The target is a PLAT domain-containing protein from Bacillales.

Target sequence: MSKEYSRTYIESVKLELLNRLGLKQVYYKGQAGDDLLYEATGFDRKTQHKFCVRTKTGTIDEFVAGKWMKVRSFEIKSKHQ

Starting binder sequence: SEDEERAKINDLIYDFAKRAYKRGLYKKISGKEMEDNEFRYRLRQFVFVEGNEEKFFELVKKYA

Modelled complex:
Amino acid sequence: MSKEYSRTYIESVKLELLNRLGLKQVYYKGQAGDDLLYEATGFDRKTQHKFCVRTKTGTIDEFVAGKWMKVRSFEIKSKHQ
Amino acid sequence: SEDEERAKINDLIYDFAKRAYKRGLYKKISGKEMEDNEFRYRLRQFVFVEGNEEKFFELVKKYA
Repeated sequence: MSKEYSRTYIESVKLELLNRLGLKQVYYKGQAGDDLLYEATGFDRKTQHKFCVRTKTGTIDEFVAGKWMKVRSFEIKSKHQ
Repeated sequence: SEDEERAKINDLIYDFAKRAYKRGLYKKISGKEMEDNEFRYRLRQFVFVEGNEEKFFELVKKYA
């Protein structure tokens, strides 16, 4: 039973990814359990970036070379529920 | 750990890139015109894809 996240919260996380990582476009792709999934393009226009935002532990992970690698910790208060 | 070190370097890149861009140093560092977000992205590539962590730390010291 996954949490439902507000549109405002999902957008706030998207903006965090854009700003902190210098991404060109970020797309929300849905949930995996309580985690938010994003895909993104960079300025090289070739690399597909994949992110999993671990809302319970407050981390952003990127999928790199077959595994999830921590990018940073974050604290964006959820306005879901 | 390697994971935590990567996360710390990501934060350093963000802080440095933001200051350097605001100071108009991005053309001097990158050799060409680019947007704020592009400068951050290219620095991450420079460090993590091209393996230039030591050169990045030198840039941070030089333009501190």

Every structure and outcome described here is a computed prediction, and nothing has been measured at the bench.

## Mutant 1: N37R

The edit N37R, in binder helix 3, makes the modelled interaction stronger. The asparagine rests against target G22 and F43. Arginine keeps those contacts, reaches target L18 and hydrogen bonds to the backbone of target L23 and K24. Its length and hydrogen bond donors probably suit this stretch of backbone. Binder E35 also settles against target F43. This mutant becomes the parent.

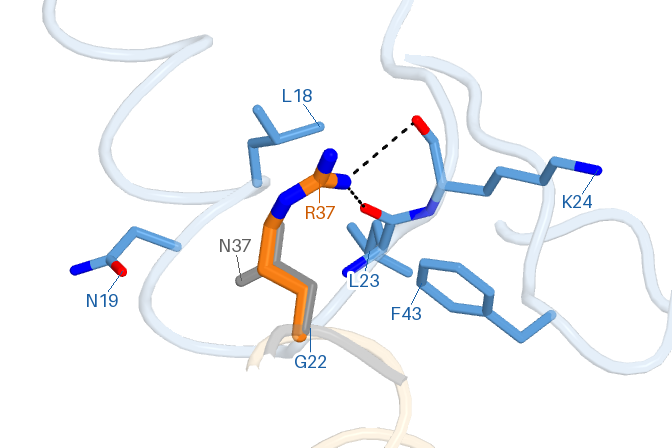
N37R, with the old side chain in gray, the new one in orange, and target L18, N19, G22, L23, K24 and F43 in blue. In every panel, a dashed line is a polar contact in that particular model; only those that persist from model to model count as bonds in the text.

## Mutant 2: A7E

With A7E in helix 1, predicted affinity is about unchanged. Alanine touches target K70, whereas glutamate forms a salt bridge with it, lies against target R72 and S73, and hydrogen bonds to S73. The cost of taking a carboxylate out of water may cancel what these contacts add. The edit is not kept.

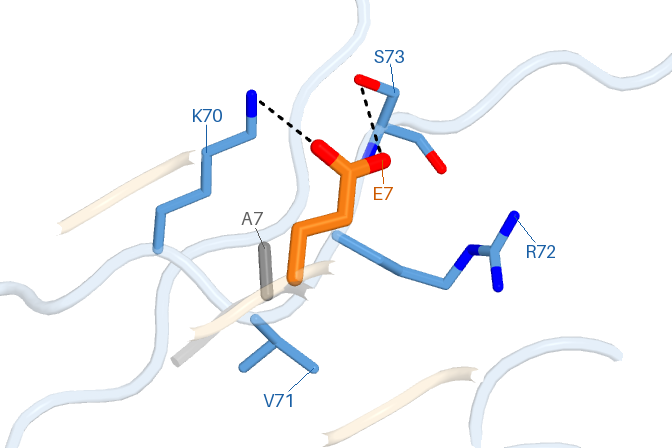
A7E beside target K70, V71, R72 and S73.

## Mutant 3: E35T

E35T, in a binder loop, is predicted to be very harmful. Glutamate lies against target F43, which the shorter threonine only grazes. Farther away, binder D11 loses its salt bridge to target R20, and binder Y14 loses its hold on target N19. A branched side chain may reshape the loop and shift how helix 1 meets the target. The parent keeps E35.

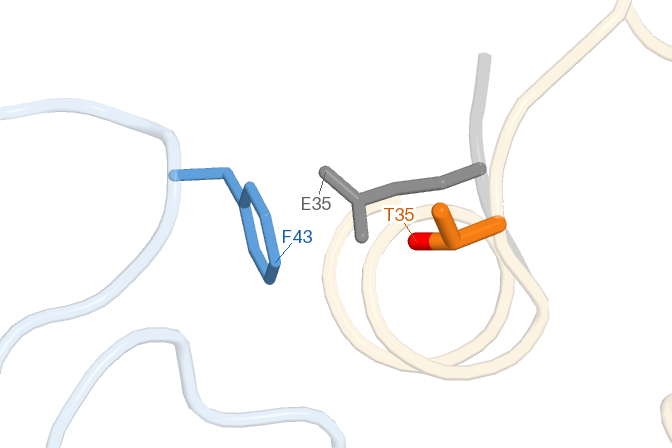
E35T next to target F43.

## Mutant 4: R6Y and N10S

R6Y and N10S are made together in helix 1, and predicted affinity rises. Binder R6 forms a salt bridge with target E62 and touches M69. Tyrosine hydrogen bonds to E62 instead and spreads its ring across target M69, K70 and V71. Serine gives up the hydrogen bond from binder N10 to the V71 backbone and hardly reaches that residue.

Elsewhere, binder E2 gains a salt bridge to target K67 and binder A7 a backbone hydrogen bond with target K70, while binder R37 loses its bond to target K24. The ring's broader contact is a plausible source of the gain, but neither edit is tested alone. Both enter the parent.

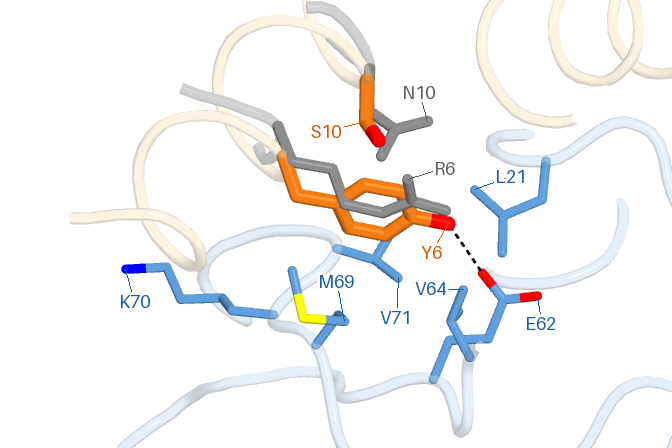
R6Y and N10S with target L21, E62, V64, M69, K70 and V71.

## Mutant 5: Y6F

The modelled interaction gets weaker with Y6F in helix 1. Phenylalanine still covers target M69, K70 and V71, but has no hydroxyl to bond with target E62. Binder Y14 also stops resting against target N19. The comparison suggests that the hydroxyl contributes something beyond the ring's fit, and Y6 stays.

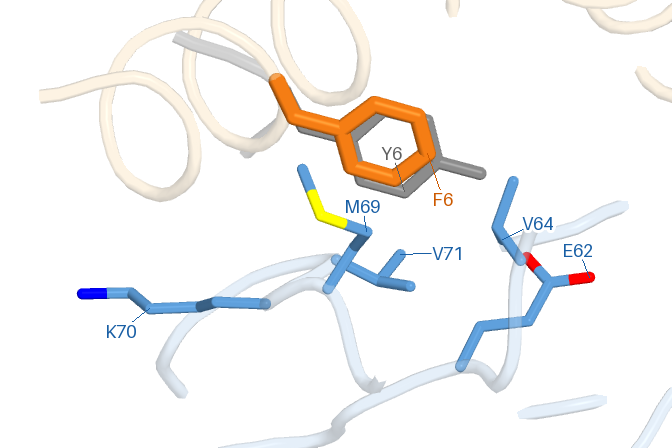
Y6F among target E62, V64, M69, K70 and V71.

## Mutant 6: A7M and D11E

The helix 1 pair A7M and D11E is predicted to be harmless, with no clear gain. Methionine retains alanine's backbone hydrogen bond to target K70 and its contact with K70 and V71, and extends to target R72 and S73. Glutamate at binder position 11 pairs with target R20 and R72, just as aspartate does. As with A7E, extra reach from position 7 brings no evident benefit, although the two edits could offset each other. The parent is unchanged.

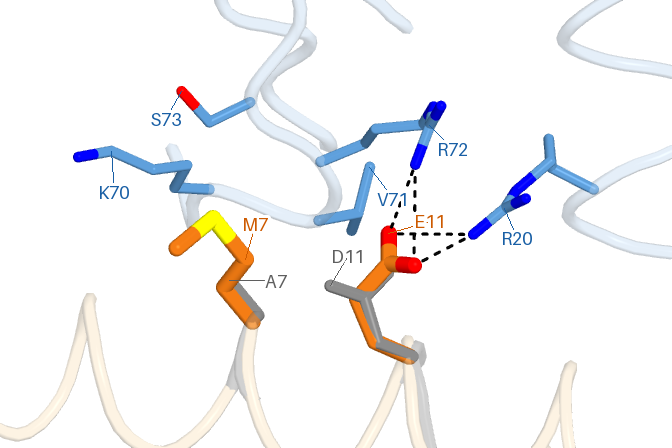
A7M and D11E near target R20, K70, V71, R72 and S73.

## Mutant 7: Y41M

Y41M, in helix 3, makes predicted affinity fall sharply. The tyrosine sits among target G22, L23, G42, F43, D44 and H49, and hydrogen bonds to D44 and H49. With methionine, the binder cannot be placed reliably on the target, so its new contacts are unknown. A flexible chain with neither ring nor hydroxyl probably cannot do the same work. The edit is dropped.

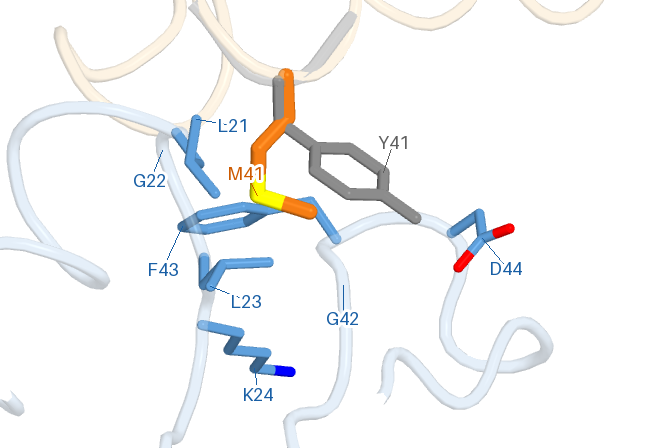
Y41M laid onto the parent's pose, with target G22, L23, G42, F43 and D44 among the residues drawn.

## Mutant 8: Y14G

With Y14G in helix 1, the modelled interaction gets much weaker. Tyrosine lies against target N19 and R20 and hydrogen bonds to N19, while glycine makes no lasting contact. The links from binder A7 to the target K70 backbone, binder D11 to target R20 and binder R40 to the target N19 backbone also go, although binder R37 picks up target N19 and K24. Glycine may both leave a gap and loosen the helix. Y14 remains in the parent.

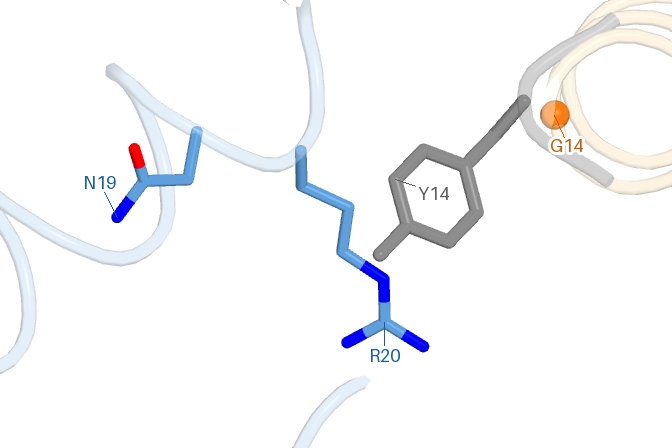
Y14G opposite target N19 and R20.

## Mutant 9: Y41K

The helix 3 edit Y41K is predicted to be very harmful. No dependable binding arrangement emerges to compare with the tyrosine's contacts. Lysine could in principle pair with target D44, but a positive charge appears to be no substitute for a ring that fills the site and a hydroxyl that can bond to target D44 and H49. The parent stands.

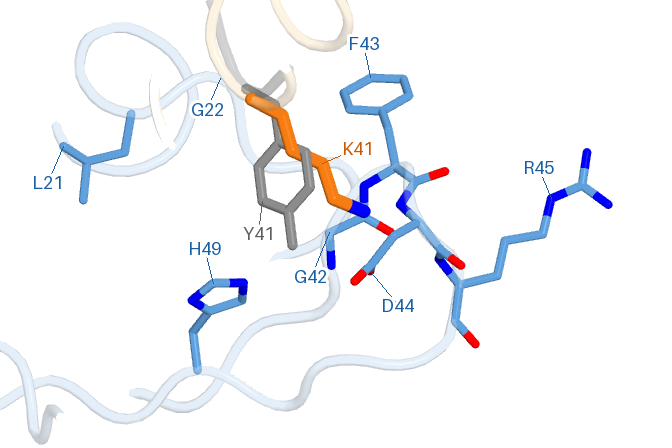
Y41K superimposed on the parent's pose, near target G42, F43, D44, R45 and H49.

## Mutant 10: R44L

Predicted affinity falls steeply with R44L in helix 3. Binder R44 leans on target L21 and forms a salt bridge with target E62. The leucine mutant's position on the target is too uncertain to read contacts from. Leucine might suit L21, but it lacks the reach and charge to pair with E62, which may explain the loss. R44 is retained.

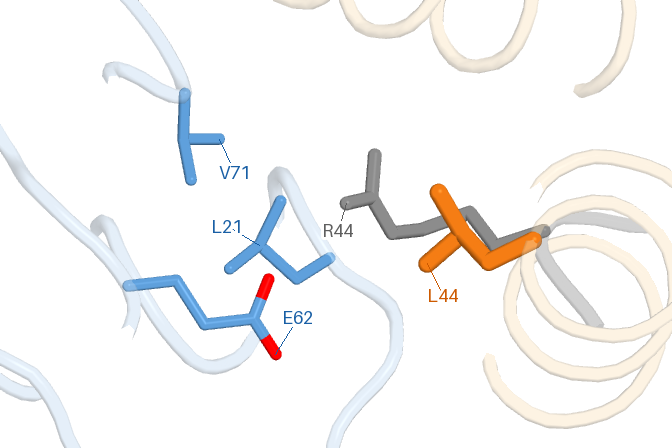
R44L laid onto the parent's pose, with target L21, E62 and V71.

## Mutant 11: Y41V

Y41V in helix 3 leaves the modelled interaction far weaker. Again the prediction does not settle on a trustworthy complex. Valine is probably too short to span the space from target G22 and L23 to D44 and H49, and its side chain cannot make the tyrosine's hydrogen bonds. As with methionine, being hydrophobic seems insufficient. The edit is discarded.

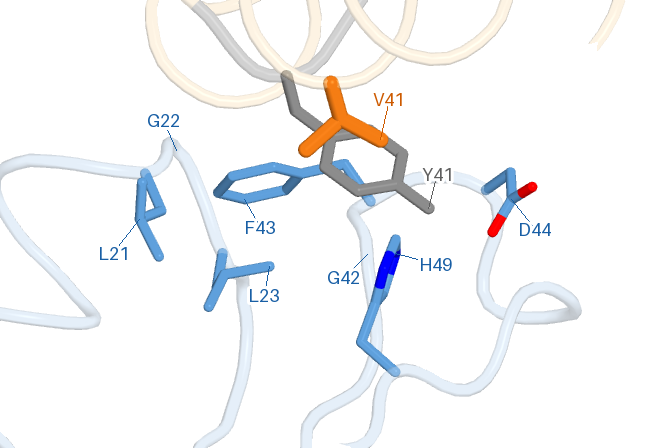
Y41V with target L21, G22, L23, G42, F43, D44 and H49.

## Mutant 12: E38D

Shortening a helix 3 side chain with E38D is predicted to be harmful. Both acids touch target F43, so the visible losses lie elsewhere. Binder R42 no longer rests on F43 or bonds to its backbone, and binder D11 loses its salt bridge with target R72. Aspartate is less favorable in helices and may disturb its neighbors, though the contact at position 38 does not itself explain the result. The parent keeps E38.

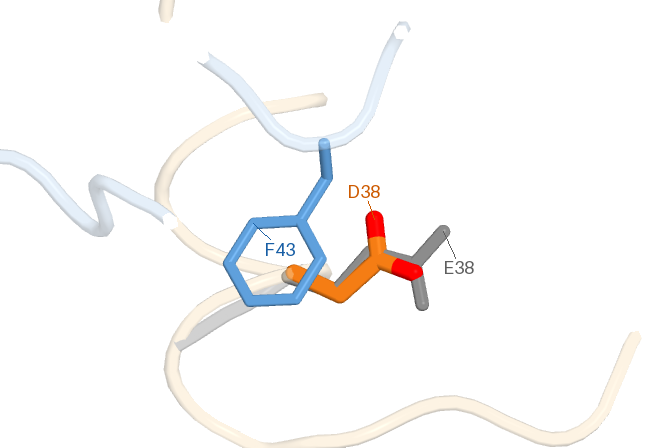
E38D beside target F43.

## Mutant 13: R37S and Y41H

When R37S and Y41H are combined in helix 3, predicted affinity falls a long way. In the parent, R37 contacts target L18, G22, F43 and the L23 backbone, and Y41 bonds to target D44 and H49. The mutant has no reliable placement. Serine lacks arginine's reach, and histidine is shorter than tyrosine, so either or both could be responsible. Neither edit is carried forward.

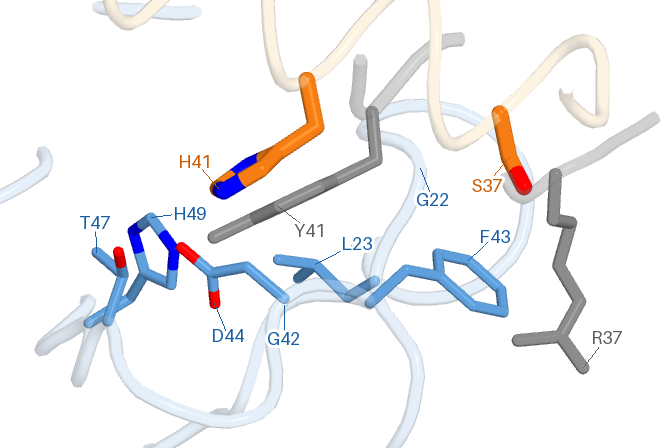
R37S and Y41H with target G22, L23, G42, F43, D44, T47 and H49.

## Mutant 14: R37L

R37L, in helix 3, weakens the modelled interaction. Leucine preserves contact with target L18, G22 and F43 and adds N19, but cannot hydrogen bond to the target L23 backbone. Binder Y14 also parts from target N19, and binder D11 loses its salt bridge to target R72. Taken with the original asparagine, this suggests that position 37 benefits from length and a polar tip together. R37 stays.

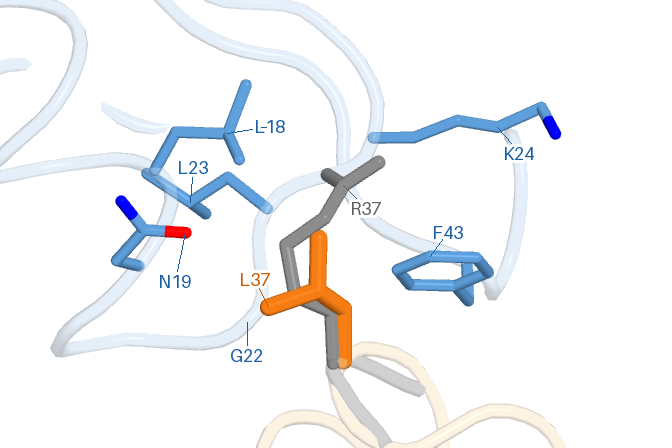
R37L near target L18, N19, G22, L23, K24 and F43.

## Mutant 15: Y14A and E38A

Y14A in helix 1 and E38A in helix 3 are together predicted to be harmful. Binder A14 still touches target R20 but not N19, and binder A38 still touches target F43. Hydrogen bonds from binder R40 to N19 and from binder R42 to the F43 backbone disappear, as does the contact of binder Y6 with target K70.

A new salt bridge from binder D15 to target R20, and new links from binder R37 to target N19 and K24, apparently do not compensate. The loss cannot be assigned to either edit, and both are left out.

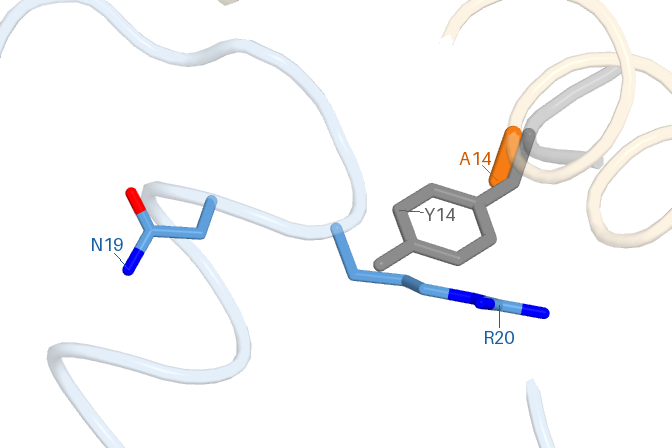
Y14A facing target N19 and R20.

## Mutant 16: E2W

With E2W at the start of helix 1, predicted affinity falls. Glutamate forms a salt bridge with target K67 and lies against target M69. Tryptophan keeps only the M69 contact, which binder D3 now shares. The charge pair seems to be worth more here than extra hydrophobic surface, and the parent retains E2.

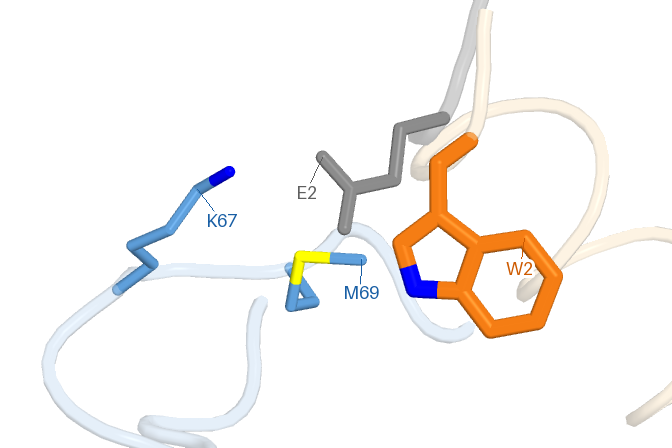
E2W alongside target K67 and M69.

## Mutant 17: R40I

The modelled interaction gets stronger with R40I in helix 3. Arginine hydrogen bonds to the side chain and backbone of target N19, whereas isoleucine nestles against target L21 and G22. Binder R37 gains contact with N19 and recovers its bond to the target K24 backbone. Meanwhile binder Y14 lets go of N19, and binder Y6 of target K70. A compact nonpolar contact, perhaps helped by the better seating of R37, appears to outweigh the lost hydrogen bonds. The edit is kept.

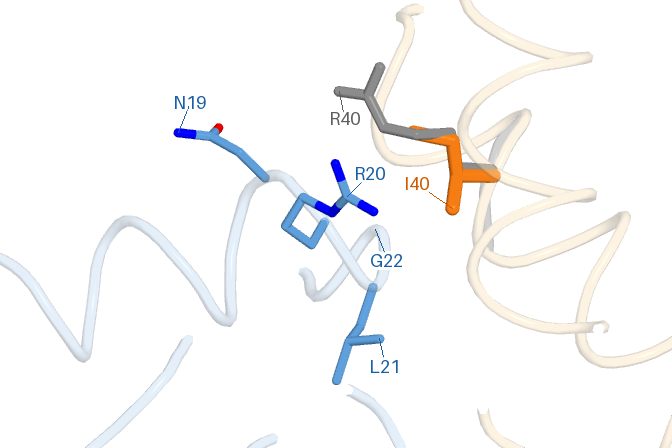
R40I with target N19, R20, L21 and G22.

## The final design

The best design overall is mutant 17, which carries R6Y, N10S, N37R and R40I. Its modelled interaction is much stronger than that of the starting binder, and its interface is predicted with confidence.

Final binder sequence: SEDEEYAKISDLIYDFAKRAYKRGLYKKISGKEMEDREFIYRLRQFVFVEGNEEKFFELVKKYA

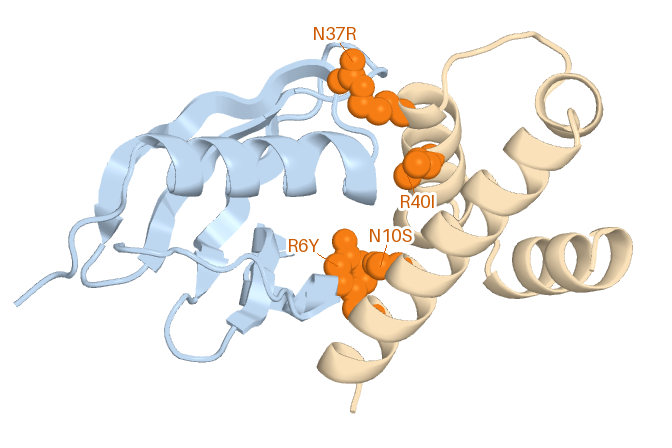
The whole final complex, with the target in pale blue, the binder in pale orange and the side chains that differ from the start as orange spheres.

## What this target wants

In binder helix 3, the predictions favor tyrosine at position 41, bonded to target D44 and H49, and arginine at 44, paired with target E62. Every mutant that replaces either has far lower predicted affinity. Position 37 does best with a long hydrogen bond donor that reaches the target L23 and K24 backbone, and position 40 with a compact hydrophobic side chain against target L21 and G22. Binder E35, E38 and R42 gather around target F43, and both glutamates fare better than the shorter replacements tried.

In helix 1, the predictions favor an acid at position 2 for target K67, and a tyrosine at 6 that covers target M69 and V71 while bonding to E62. An acid at 11 pairs with target R20 and R72, and a large side chain, tyrosine, is preferred at 14 beside R20. Position 7 tolerates longer residues without evident gain.

The predictions argue against removing the hydroxyl at binder position 6, the charge at 2 or 44, or the bulk at 14, and against giving up the tyrosine at 41. They reward hydrophobic surface at position 40, but not where it displaces the polar contacts of positions 2, 37 or 44.